Nanobody substitutions against a YCII-related domain-containing protein

The target, a YCII-related domain-containing protein from the Terrabacteria group: MGNYVLVYHGGGAGSTPEDVDRTMKAWMAWFAELGDALVDGGNPTVRTKLVSPDGSVTDDPNGPTGYSVIQADSIDAAVELAKGCPGLADGTSVQVAETVRM

The starting binder, a 115-residue nanobody (VHH): QVQLQESGGGLVQAGGSLRLSCAVSGITVDENVMYWYRQAPGKQRELVAIILNERLIMYADSAKGRFTISRDNTKNTVYLQMDNLKPEDTAVYYCNAEDDGEDYWGQGTQVTVSS

Predicted complex (target, then binder):
């Protein structure tokens, strides 16, 4: 059993309040299905900056659009859980990163 | 058949409290995401609170710190405790659930907060 960071990229809610509400409900239903596997539902992100080794700072348009943390028995199990993400239908990709305990 | 029925609304003075109840049948509150919404006259219906389980609860900014969503799985009932009520909280409050892509709504209960 280990923790996996889910990093969301791309996607987007529709422009109407109804589209935003439907997207929110789909994500809540998925989190409920994850149950105890959901360690942290996370948050959407709105701005990403990249700090480079030389100290320079740039905007990163390819940065994450959100994150969550789940637990699973393996990275393959974590990937199977991630396939349920409703964002996949809206152009979101889900990056699954295995953590190690330090 | 799924049925949601709100109760506990009423008239209360600003600063007061009310506890709303949503009695649920046809689905179970412990296996479904449950929502509270409200709609003031002339405004769009807005989200107030969400409960997925006791560890995963979310509130709209307008409700944070004043409202508490909870559930009683043995009574199959969802609650909204509303404290420190303000006139701008005046609205019809609705219980809502989604199951298998279907939305279910209660009839609503009126909350009126006088100044």
């Amino acid at each position: 059993m280990g923790n996996y960071v889910l990093v969301y990229h791309g996607g987007g809610a529709g422009s109407t309040p109804e589209d935003v509400d439907r997207t929110m409900k789909a994500w809540m239903a998925w989190f409920a299905e994850l149950g105890d596997a959901l360690v942290d539902g996370g948050n959407p992100t709105v701005r990403t900056k990249l700090v480079s080794p030389d100290g320079s700072v740039t905007d990163d348009p390819n940065g994450p659009t959100g994150y969550s943390v789940i637990q699973a028995d393996s990275i393959d199990a974590a990937v199977e859980l991630a396939k349920g993400c409703p964002g996949l239908a809206d152009g979101t990709s889900v990056q699954v990163a295995e953590t190690v305990r330090m | 058949q799924v049925q949601l029925q709100e109760s506990g609304g009423g008239l209360v003075q600003a600063g007061g409290s009310l506890r709303l109840s949503c009695a649920v049948s046809g689905i179970t509150v412990d296996e479904n995401v449950m929502y509270w919404y409200r709609q003031a006259p002339g405004k769009q219906r807005e989200l107030v609170a969400i409960i997925l389980n006791e560890r995963l609860i979310m509130y709209a900014d307008s409700a944070k710190g004043r409202f508490t969503i909870s559930r009683d799985n043995t009574k199959n009932t969802v609650y909204l405790q509303m404290d420190n009520l303000k006139p701008e909280d005046t609205a019809v409050y609705y219980c809502n659930a989604e199951d298998d892509g279907e939305d279910y709504w209660g009839q609503g209960t009126q909350v009126t907060v006088s100044s």

The target site has a helical part, where charged D21 and K25 sit beside hydrophobic M24, W27, M28, F31 and A32, and a loop part that includes L38 to G41. Residues are numbered sequentially along each chain, not by an antibody scheme. All structures and outcomes here are computed, not measured. Each step is made on the reference, the best design so far, and compared with it.

The first step is D99R in CDR3, where the aspartate has no regular contact with the target. With D99R in place, predicted binding is much weaker than for the reference. The variant cannot be placed reliably on the target, and the contacts do not explain why this charge reversal matters.

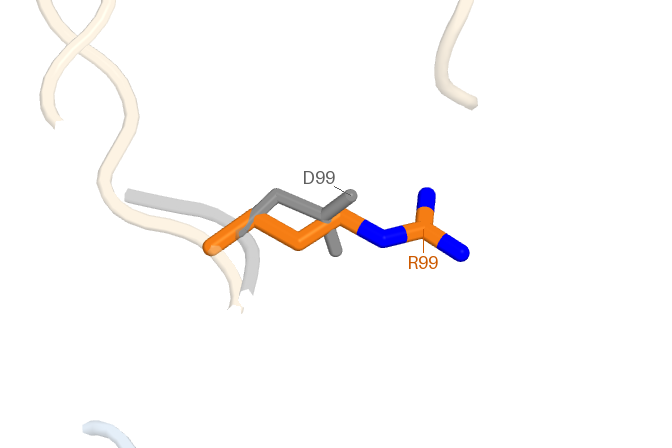
D99R laid onto the earlier design's pose, with the old side chain gray and the new one orange; target residues are blue in close-ups, but none is near enough here. Dashes in these pictures mark polar contacts in a single prediction; the discussion ignores those that don't recur across predictions.

Next, E102D shortens a CDR3 glutamate that also stays clear of the target. Predicted binding by the variant resembles that of the reference. The aspartate keeps the charge and gains no contact, so length probably matters little here.

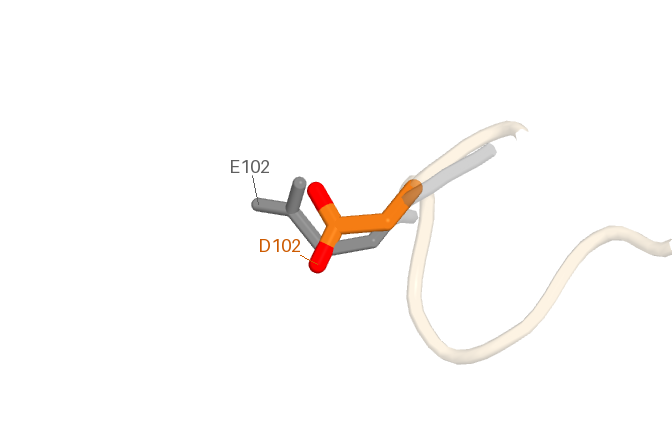
E102D, with no target residue close enough to draw.

D103E lengthens the CDR3 aspartate that forms a salt bridge with target K25. Expected affinity worsens sharply. No dependable pose emerges even though the charge is kept, which suggests that this arrangement needs the carboxylate at a particular reach.

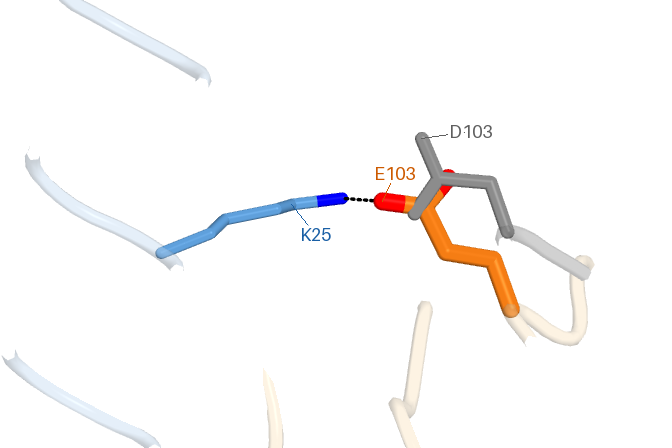
D103E beside target K25.

D100N removes the charge from a CDR3 residue with no lasting target contact. With it in place, modelled binding is about the same as for the reference. The asparagine stays off the target too, so the charge seems dispensable. Elsewhere, binder L47 picks up target M24.

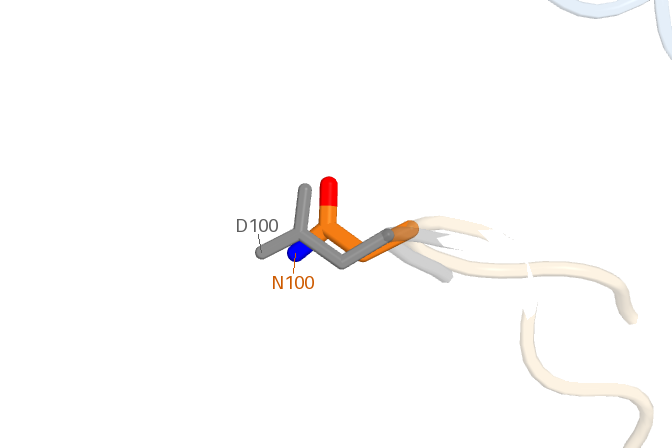
D100N, with no target residue in drawing range.

Y59V replaces a CDR2 tyrosine that has no consistent contact with the target. Predicted binding by this variant trails far behind the reference. Its placement is uncertain, and no direct contact of the tyrosine accounts for the loss.

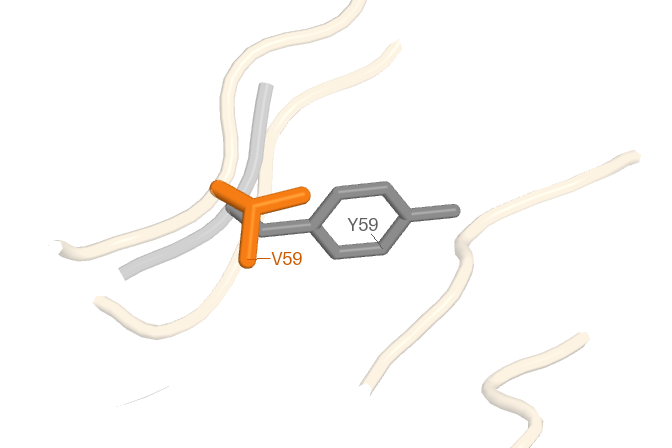
Y59V, with no target residue near enough to show.

Y35E replaces the CDR1 tyrosine lying against target M24 and K25. Predicted affinity drops steeply, and the complex has no reliable pose. Glutamate might seem a good partner for lysine, but it likely cannot cover the methionine and the lysine's hydrocarbon stem as a ring does, and target D21 may repel it.

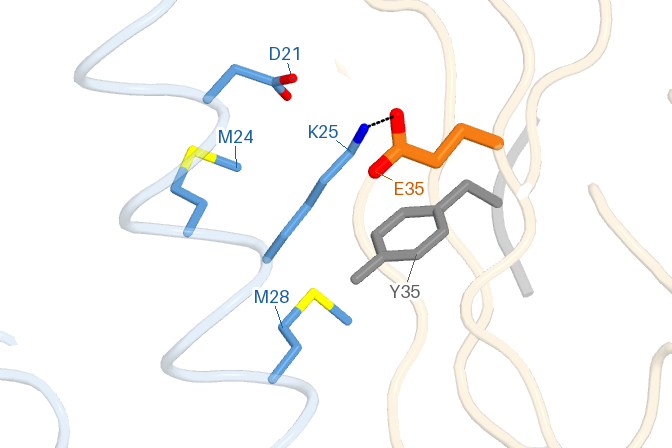
Y35E with target D21, M24, K25 and M28.

The following step combines Y35E with E98Y and D103V in CDR3. All the old residues meet target K25: Y35 rests on it and on target M24, E98 grazes it, and D103 forms the salt bridge. With these in place, computed binding is far weaker than for the reference. Again the pose is unresolved. Y35E alone is already damaging, so little can be said about the other two.

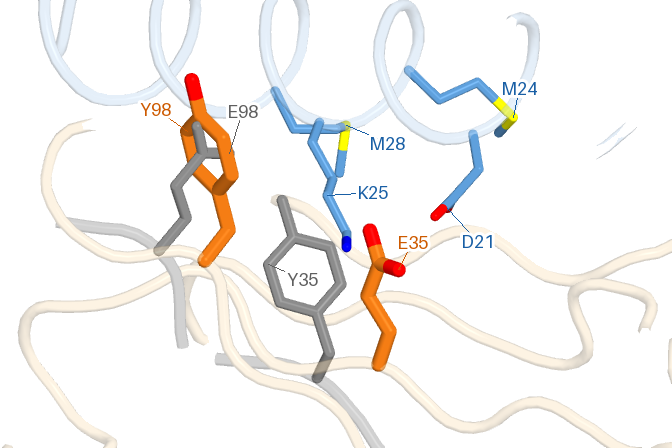
Y35E and E98Y with target D21, M24, K25 and M28.

L56H changes a CDR2 leucine that only brushes target L38. Predicted binding by the variant surpasses that of the reference, and it becomes the new reference. The histidine settles against target L38, while binder L52 loses its contact with target M28. The flat ring may simply fit the loop better in this pose.

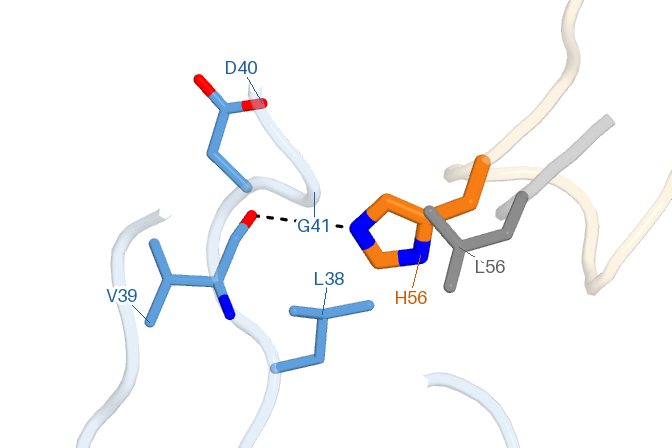
L56H with target L38, V39, D40 and G41.

I50Y, L52F and H56M come together in CDR2, where I50 lies against target M24 and M28, L52 against target F31, and H56 against target L38. Expected affinity worsens greatly, and no credible pose is found. Two added aromatic rings could crowd the helix, but no single substitution can be blamed.

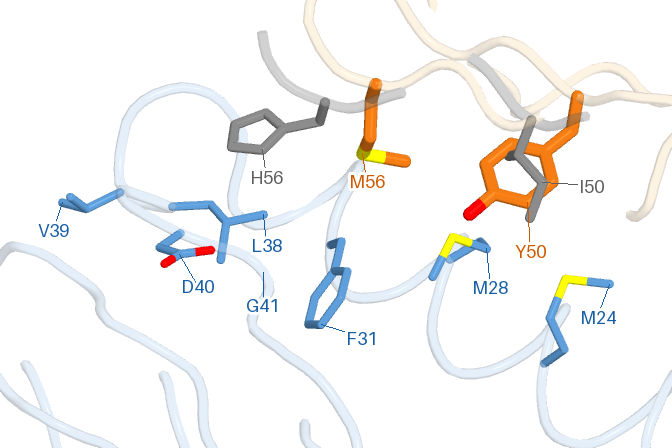
H56M and I50Y with target M24, M28, F31 and L38 to G41.

Another CDR2 step joins R55K, H56A and Y59V. R55 skims target L38 and V39, H56 rests on target L38, and Y59 has no regular partner. With all three in place, predicted binding is stronger than for the reference, and all are carried forward.

The pose shifts. K55 lies against target V39 and makes a backbone-to-backbone hydrogen bond with target G41, A56 meets target M28 and F31, and V59 lightly touches target M24. Binder Y37 gains a hydrogen bond to target K25, and binder L47 reaches target D21 and K25. In CDR1, V33 leaves target M28, and Y35 leaves target M24 and M28. The small alanine may let CDR2 sit closer to the helix, though the credit belongs to the set. Y59V, so costly alone, evidently depends on its context.

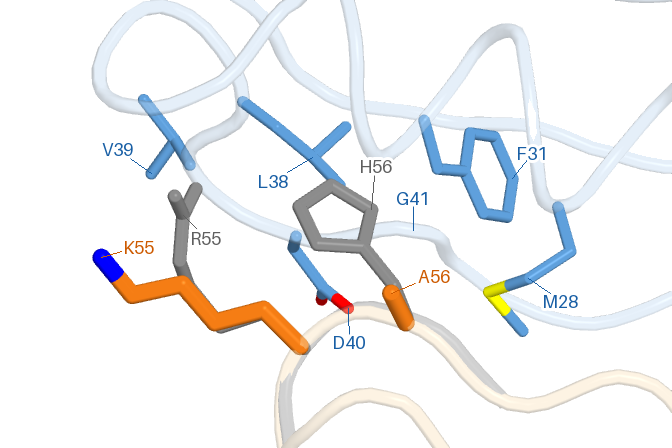
H56A and R55K with target M28, F31 and L38 to G41, the old binder laid onto the new pose.

The next step makes I50L, M58V and E98Y. I50 contacts target M24, K25 and M28, M58 in CDR2 contacts target M24, W27 and M28, and E98 is now clear of the target. Modelled binding by this variant falls far short of the reference. In a different pose, L50 keeps only target M28, V58 loses contact, and Y98 leans on target K25. Valine may be too short to replace methionine, but its effect is not isolated.

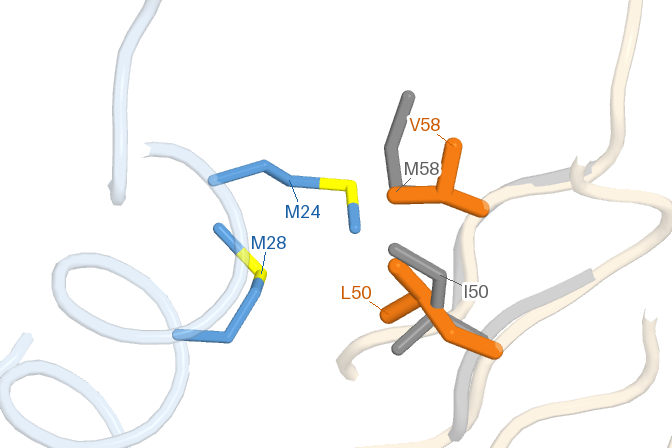
I50L and M58V with target M24 and M28, the old binder laid onto the new pose.

I57M changes a CDR2 isoleucine in glancing contact with target M28 and F31. Predicted affinity improves, and this variant becomes the reference. The methionine itself only grazes target M28. Binder L52 gains target F31, while binder A56 loses target M28 and binder A60 loses target M24. The benefit is probably indirect, with an unbranched side chain letting the loop resettle.

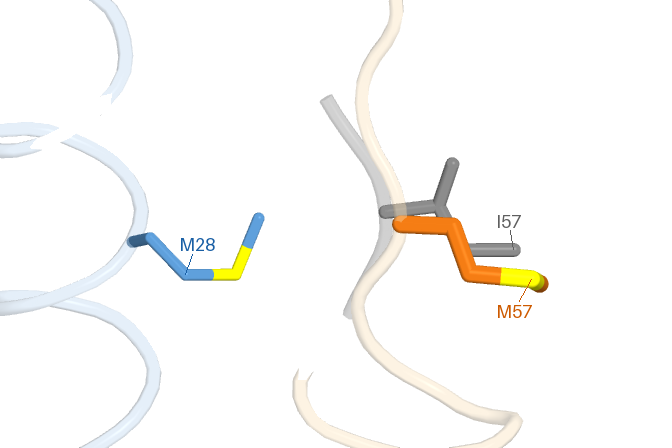
I57M beside target M28.

D99R is then tried on this reference, where D99 still has no regular target contact. With it in place, expected binding is about the same as for the reference. The arginine finds no partner either. The earlier loss thus seems tied to the starting design, and is no general rule about charge here.

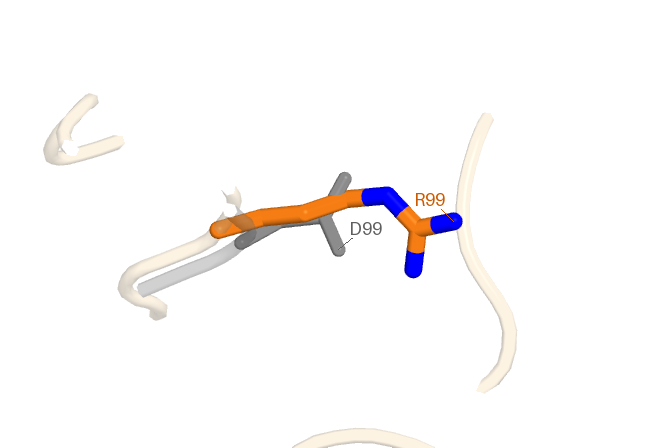
D99R, with no target residue close enough to appear.

I50T, L52F and K55R are made together. I50 contacts target M24, K25 and M28, L52 contacts target M28, F31 and A32, and K55 lies along target L38 and V39 with its backbone bonded to target G41. Predicted binding by the variant trails the reference by a wide margin. T50 retains only target M28 and F52 only target A32, although binder V33 regains target M28. R55 keeps the loop contacts and adds a hydrogen bond to the backbone of target L38, so the loss more likely arises at the helix.

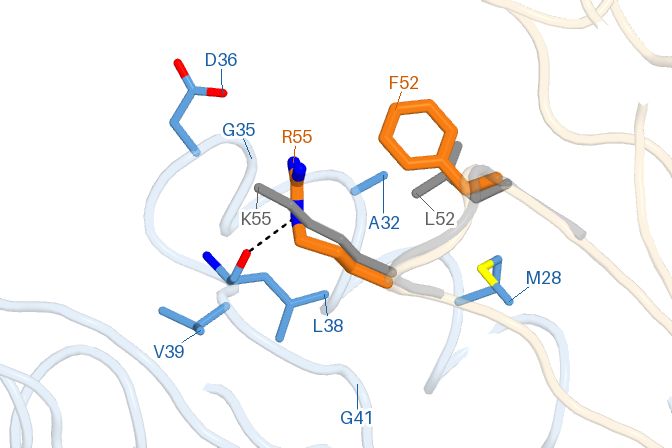
K55R and L52F with target M28, A32, G35, D36, L38, V39 and G41.

I50S alone shrinks the isoleucine that contacts target M24, K25 and M28. Computed affinity is roughly maintained, and the reference stays. Serine keeps only target M28, so the other contacts appear expendable. This hints that L52F, more than I50T, drives the preceding loss.

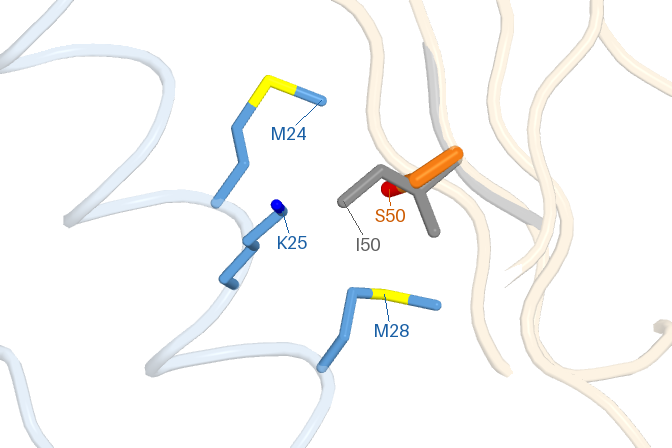
I50S with target M24, K25 and M28.

L52T replaces the leucine resting on target M28, F31 and A32. With L52T in place, predicted binding is much weaker than for the reference, and the binder has no trustworthy placement. Threonine is shorter and polar, and probably cannot fill this hydrophobic patch. Together with the phenylalanine variants, this suggests that leucine's size and shape both matter.

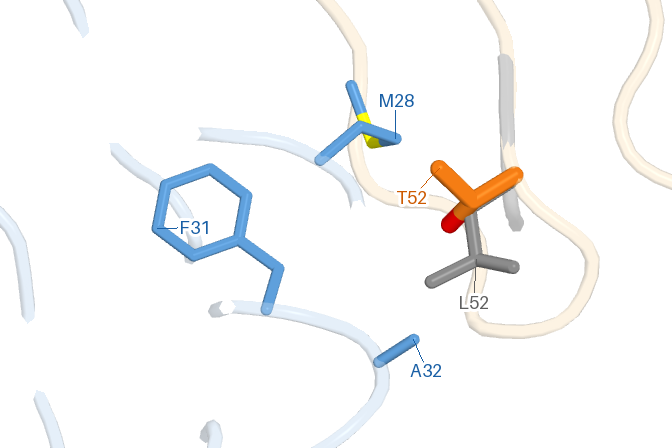
L52T laid onto the earlier design's pose, with target M28, F31 and A32.

The best design overall is the reference reached with I57M. It differs from the start by R55K, L56A, I57M and Y59V, has a confidently modelled interface, and is predicted to bind far better.

Its sequence: QVQLQESGGGLVQAGGSLRLSCAVSGITVDENVMYWYRQAPGKQRELVAIILNEKAMMVADSAKGRFTISRDNTKNTVYLQMDNLKPEDTAVYYCNAEDDGEDYWGQGTQVTVSS

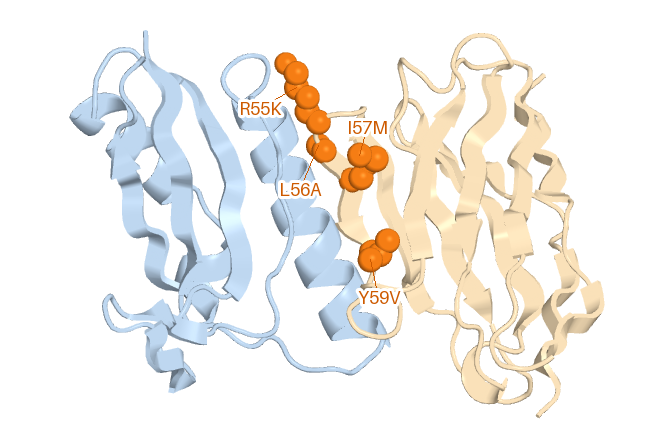
The whole final complex, with the target pale blue, the binder pale orange and the side chains that differ from the start as orange spheres.

Against this target, the predictions favor a hydrophobic CDR2 laid along the helix. Leucine at binder position 52 covers target M28, F31 and A32, and a long methionine at 58 spans target M24, W27 and M28. The favored pose has a small alanine at 56 beside target F31 and methionine at 57. Position 55 meets the target loop, where lysine and arginine both allow the backbone bond to target G41.

At the charged part of the helix, the predictions favor keeping binder Y35 against target K25, and binder Y37 hydrogen bonded to target D21 and K25. Other framework residues extend the interface: L47 meets target D21 and M24, Q44 and E46 meet target P17, Q44 bonds to target E18, and K64 rests on target P44.

The substitutions to avoid are threonine at binder position 52, and probably phenylalanine too, along with glutamate at 35 or 103, both tested only in the starting pose. Serine at 50, asparagine at 100 and aspartate at 102 are tolerated where tried, without predicted gain. The effects of Y59V and D99R vary with the surrounding design, so they need rechecking whenever it changes.